Fitting a minibinder to a sigma-70 factor

The site on this RNA polymerase sigma-70 factor from Muribaculaceae poses a problem of mixed chemistry. Its largely helical surface sets leucines, valine and phenylalanines beside arginines and small polar residues, so a binder must cover nonpolar groups while accommodating nearby charges.

Target sequence: MDISDSRLLNLMQRGDTDALGVLYVRYSAQVRNFAMGFLQNEGDADDVTHDVFVNLWQQRDEISDIESLKAYLFTMTRNAIFSIFRHRRIAETYMAAAIYNSEEASSETEEKITTTDLLELVQLTIDSMPEQRRRIFTMNRFDHLTYDEIAGALGISRKTVEYHMSQALARLRKISRHIHLLL

Starting binder, 67 residues: MDPEDREELIREAERDLAIYLRILSKLQEERQSPDFPPEDEDRYDLVYSIIREFAEDDLEKIRELRR

The predicted pose of the binder on its target:
Amino acid sequence: MDISDSRLLNLMQRGDTDALGVLYVRYSAQVRNFAMGFLQNEGDADDVTHDVFVNLWQQRDEISDIESLKAYLFTMTRNAIFSIFRHRRIAETYMAAAIYNSEEASSETEEKITTTDLLELVQLTIDSMPEQRRRIFTMNRFDHLTYDEIAGALGISRKTVEYHMSQALARLRKISRHIHLLL
Amino acid sequence: MDPEDREELIREAERDLAIYLRILSKLQEERQSPDFPPEDEDRYDLVYSIIREFAEDDLEKIRELRR
């Protein structure tokens, strides 16, 4: 039961598919929960989870000198999530996808989130919102308009402004709760 | 509410709060660096205000759960 990640990786490199199965049992729920925090779609989260472990198997011989297989898996998961956002024509997030660059895969501090990662995750989340919600959120947080000012400017009720702000903040909070998986 | 369930909710809120406080401290430290790019000010203000709101929510939740 307590076979180390390093030993499991070695067994996989020798062709042992049971070792992949042990890693799947060990980490798949955490990978899936992380993906759900961003994608909010069970099918997509399942697809990301399976793709991560398939890629781990396929790349097993190219993996060496990693300090934490867990951190490696979550880097793969983050990259898969960004790939889905790019595929869905979230064009505004292509600049945010610059953090998709391998600099985040530094071996210096595994499982730690950087300020840059957080800023990009927040921006990606804002960019993925429905257009009216994103507009309302931006008017409040960047232009510093009150809810009444936004309602007046857009010709909608204050209650509608409150609803969109509540939904935007709830999504951002859900993502922030998954940060502990990287810390 | 079952006392064990209450204690678990408190521990969850405390864990989240600790994460948010570390993030707020890190954001403030970086903003005060001489090398801080002025073009990043608005992004840091945005994230700081959001994370601060989450930290305040968790503080209030802990207070309510403890009475």

Nothing was measured experimentally, and all structures and binding effects are computational predictions. Each mutant was made from the current lead, initially the starting binder, and compared with it.

1. R22I replaced an arginine in the binder's first helix that only grazed target L183. With this edit, the modelled complex held together about as well as before. The isoleucine found no lasting partner, the binder moved, and its D57 lost a salt bridge to target R173. The arginine apparently contributed little in this setting, and the edit was not kept.

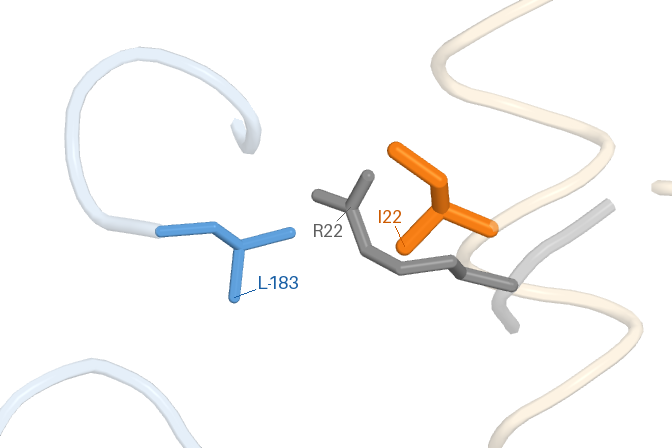
R22I near target L183, with the old side chain in gray, the new one in orange and target residues in blue. These views use one predicted model apiece and draw its polar contacts as dashes; the description keeps to bonds found in a majority of the models.

2. I50E put a carboxylate in the second helix, where isoleucine lay in light contact with target F137, R141 and L172. This mutant's predicted binding was judged worse, and it was dropped. No reliable placement emerged, so its contacts could not be read. The cost of stripping water from a charge between nonpolar residues probably outweighed any attraction to R141.

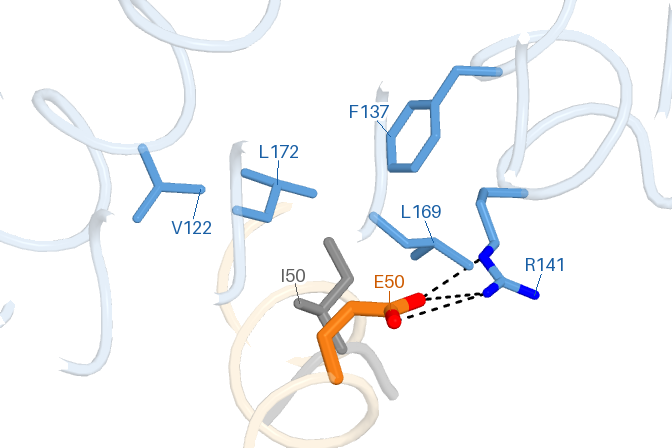
I50E with target V122, F137, R141, L169 and L172.

3. R43I changed a second-helix arginine that rested against target L119. The result was predicted to be about as tight a binder as the current lead, which stayed in place. Isoleucine still met L119, and a small rearrangement brought binder K26 onto target T115 in place of Y44. The contact with L119 probably needed only the arginine's hydrocarbon stem, which isoleucine could imitate.

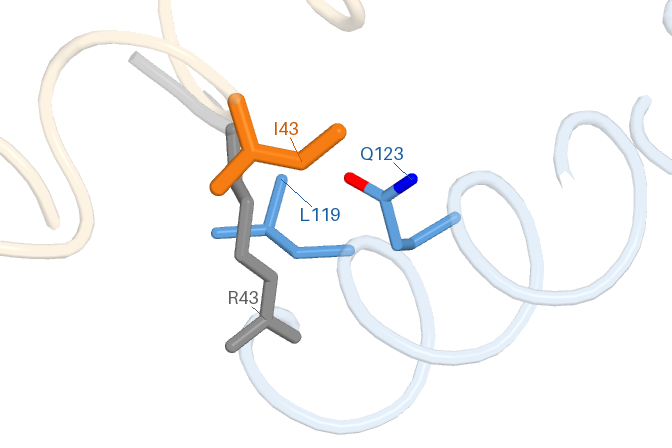
R43I with target L119 and Q123, the old binder superimposed on the new pose.

4. E53M removed a second-helix glutamate that formed a salt bridge with target R141. Once it was introduced, the computed interaction persisted at much the same strength. Methionine lay along target R141 and L169, while the binder moved and its L46 lost touch with R141. Nonpolar contact seems to have roughly repaid the lost ion pair, and the glutamate was retained.

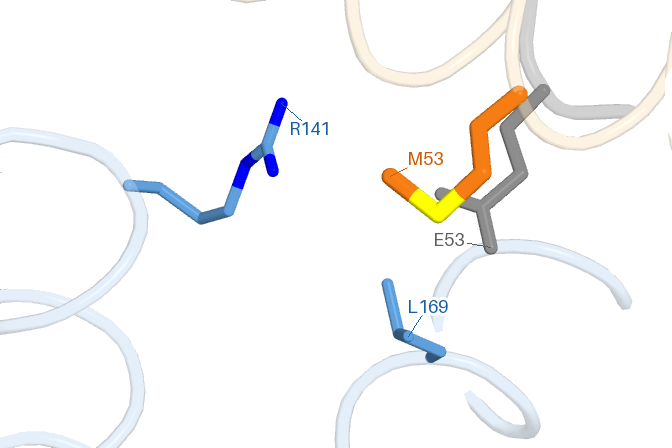
E53M with target R141 and L169.

5. V47N altered a second-helix valine that sat against target L118, L119 and V122. Owing to this edit, the predicted complex weakened, and valine stayed. The binder could no longer be positioned with confidence. An amide needs hydrogen-bond partners, and these aliphatic side chains offer none, which likely explains the loss.

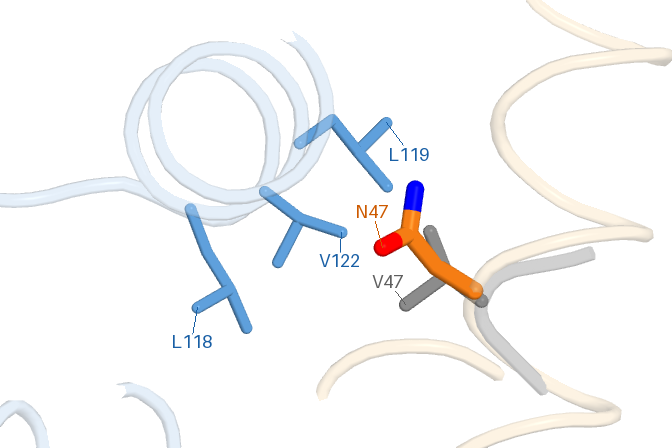
V47N with target L118, L119 and V122.

6. L27H exchanged a first-helix leucine that leaned on target T115. The mutant's computed binding was poorer than the current lead's, and it was discarded. Its placement was too uncertain to assign contacts. A flat, polar imidazole may have been a poor substitute where leucine covered the threonine and perhaps supported the binder's own helices.

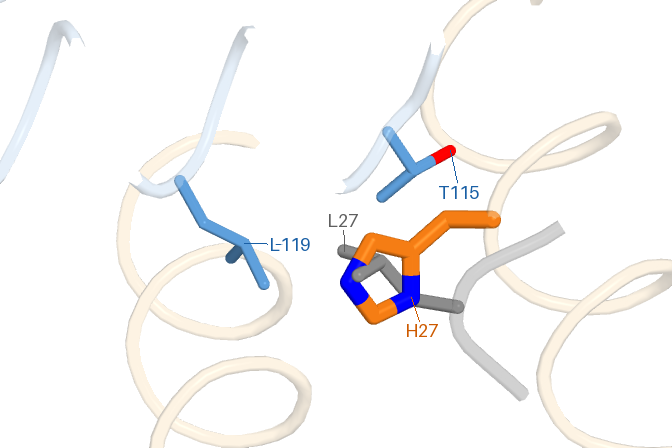
L27H with target T115 and L119.

7. L46V shortened a second-helix leucine that touched target F137, R141 and F142. The resulting binder was predicted to be far tighter and became the current lead. Valine kept R141 and F142, and the binder reseated so that its I50 settled against F137. Binder Y44 left target T115 and L119, and binder V47 left L118. The smaller side chain may have let the helix sit more comfortably, although the contacts alone do not explain so large a gain.

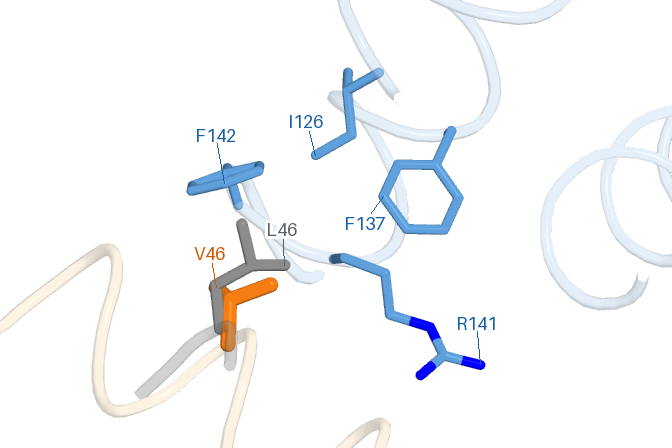
L46V with target I126, F137, R141 and F142.

8. I51F enlarged a second-helix residue that only brushed target S176. With the ring introduced, the modelled interaction strengthened, and the edit was carried forward alongside L46V. Phenylalanine reached target V122. Binder I19 and I23 also closed onto S176, and I50 onto target L172. The ring probably filled space that isoleucine had left open, helping both helices settle.

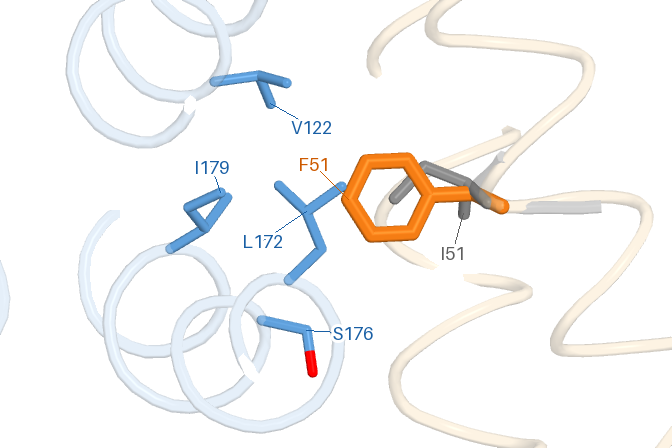
I51F with target V122, L172, S176 and I179.

9. E30I replaced a first-helix glutamate that lay against target T115. The edit strengthened the predicted complex and joined L46V/I51F in the current lead. Isoleucine kept T115 and added target L118. The glutamate's hydrogen bond to T115, present in the starting design, had already gone, so a nonpolar side chain plausibly covered this patch at little cost.

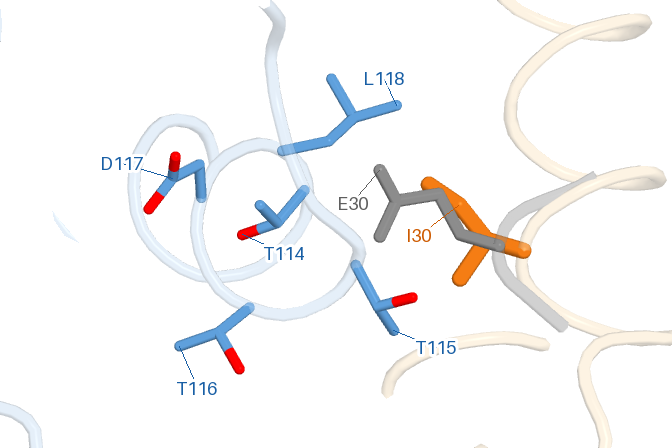
E30I with target T114, T115, T116, D117 and L118.

10. D16N neutralized a first-helix aspartate that was paired with target R177. Predicted binding was judged equivalent, and the current lead stood. Asparagine made only a glancing contact with R177, while binder R43 gained target Q123 and binder D40 lost target L119. The salt bridge was apparently worth little, as is common where water competes for both charges.

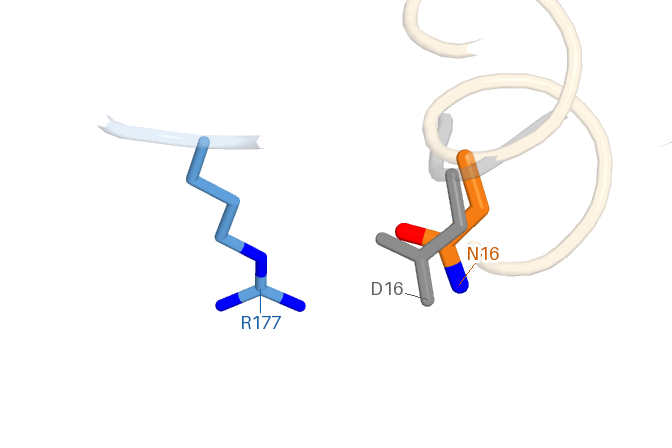
D16N with target R177.

11. F54T removed a second-helix ring that lay across target L169, L172 and R173. This mutant was predicted to be a far looser binder and was rejected. Threonine scarcely reached L169 and R173, and binder D57 lost its salt bridge to R173, although binder Y20 came against that arginine. The ring probably both covered the leucines and steadied the arginine, jobs too large for a small polar residue.

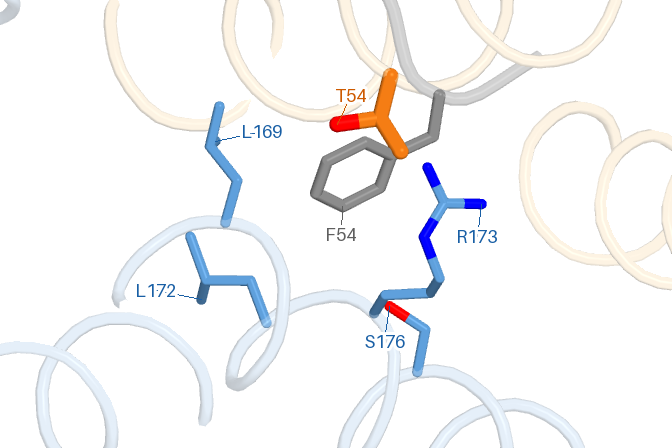
F54T with target L169, L172, R173 and S176.

12. R43L returned to the binder arginine resting on target L119. After this edit, the computed interaction was essentially unaltered, so arginine stayed. Leucine touched target L119, Q123 and F142. Binder L27 gained L119 as D40 lost it, and binder F51 gained target S176. As with isoleucine, hydrocarbon seemed sufficient here, and the wider contact brought no clear benefit.

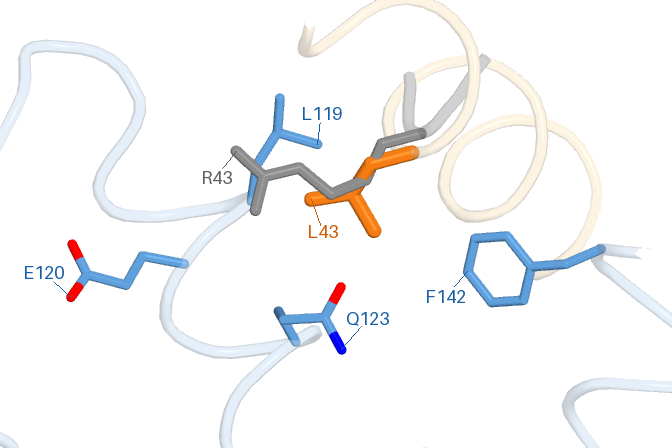
R43L with target L119, E120, Q123 and F142.

13. I19H changed a first-helix isoleucine nestled against target S176, R177 and H180. The modelled complex weakened, and the edit was set aside. Histidine kept R177 and H180 and hydrogen-bonded to the S176 backbone. As the binder moved, its Y20 formed hydrogen bonds to S176 and the target R173 backbone, but I23 lost S176 and I30 lost target L118. The new polar bonds apparently could not repay the disturbed packing along the helix.

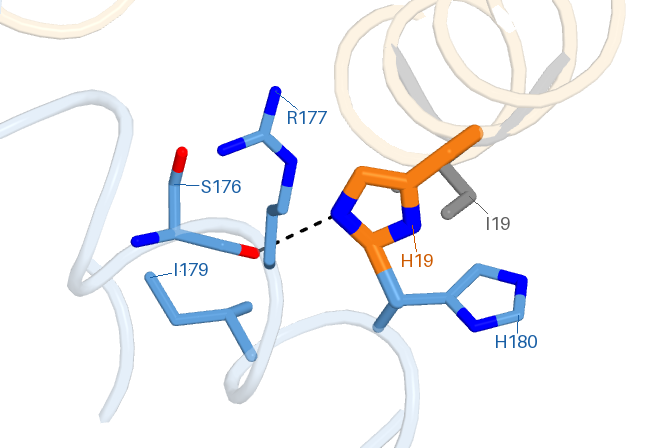
I19H with target S176, R177, I179 and H180, the old binder superimposed on the new pose.

14. F51L replaced the binder ring that reached target V122. Its predicted binding was judged far worse, and phenylalanine was kept. Leucine lost V122 and only skimmed target S176, much as the original isoleucine had. Binder I19 lost S176 and D40 lost target L119, while R43 gained target Q123. Both aliphatic residues fell short, suggesting that the ring's reach and shape mattered beyond hydrophobicity alone.

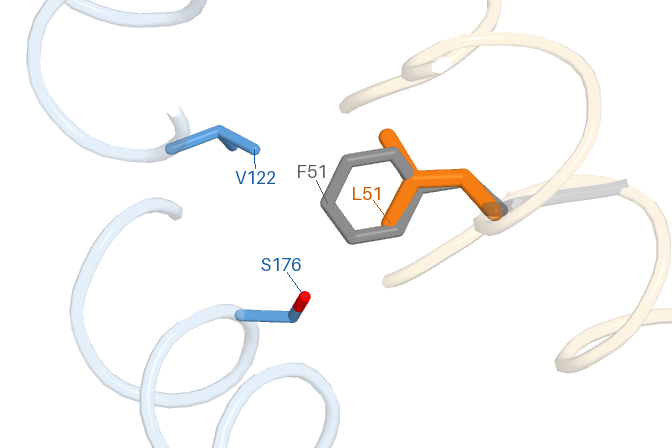
F51L with target V122 and S176.

15. I30K put a lysine where binder isoleucine covered target T115 and L118. The result was a looser binder in the prediction, leaving the current lead unchanged. Lysine held T115 but missed L118. Binder I19 and I23 also left target S176, though F51 gained it. With both glutamate and lysine trailing isoleucine, the position seemed to prefer a compact nonpolar group to either charge.

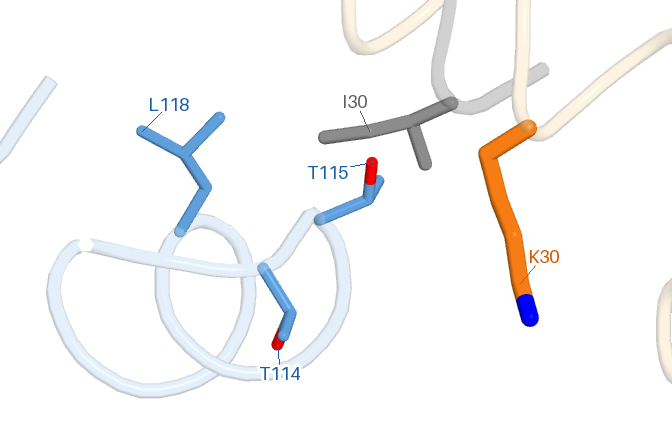
I30K with target T114, T115 and L118.

The best design overall was E30I/L46V/I51F, predicted to bind far better than the start, with a confidently modelled interface.

Final sequence: MDPEDREELIREAERDLAIYLRILSKLQEIRQSPDFPPEDEDRYDVVYSIFREFAEDDLEKIRELRR

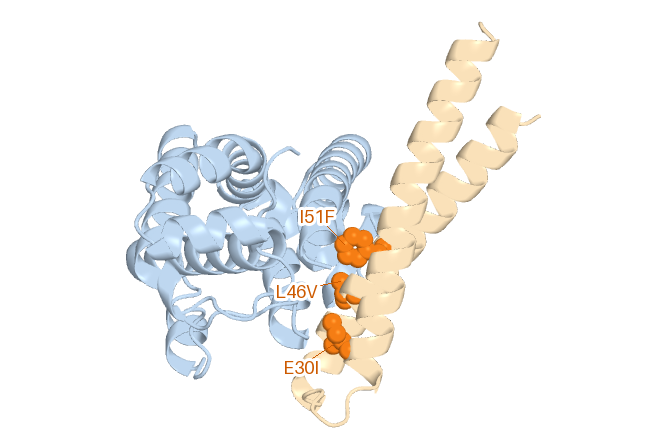
The whole final complex, with the target in pale blue, the binder in pale orange and side chains that differ from the start as orange spheres.

For this target, the predictions favor a nonpolar interface with carefully sized side chains. On the binder's second helix, they favor phenylalanine at 54 over target L169, L172 and R173, and phenylalanine at 51 to reach target V122. Binder 46 does better with valine than leucine beside target R141 and F142, while 47 and 50 suit aliphatic residues facing target L119/V122 and F137/L172, respectively. On the first helix, the preferred residues are isoleucine at 19 against target S176, R177 and H180, leucine at 27 against L118, and isoleucine at 30 across T115 and L118.

Binder positions 16, 22, 43 and 53 appear more tolerant, and the salt bridges from 16 and 53 could each be given up with little predicted change. Binder D57 and D58 pair with target R173, but neither was edited. The predictions argue against polar or charged replacements at binder 19, 27, 30, 47 and 50, and against smaller side chains in place of the rings at 51 and 54.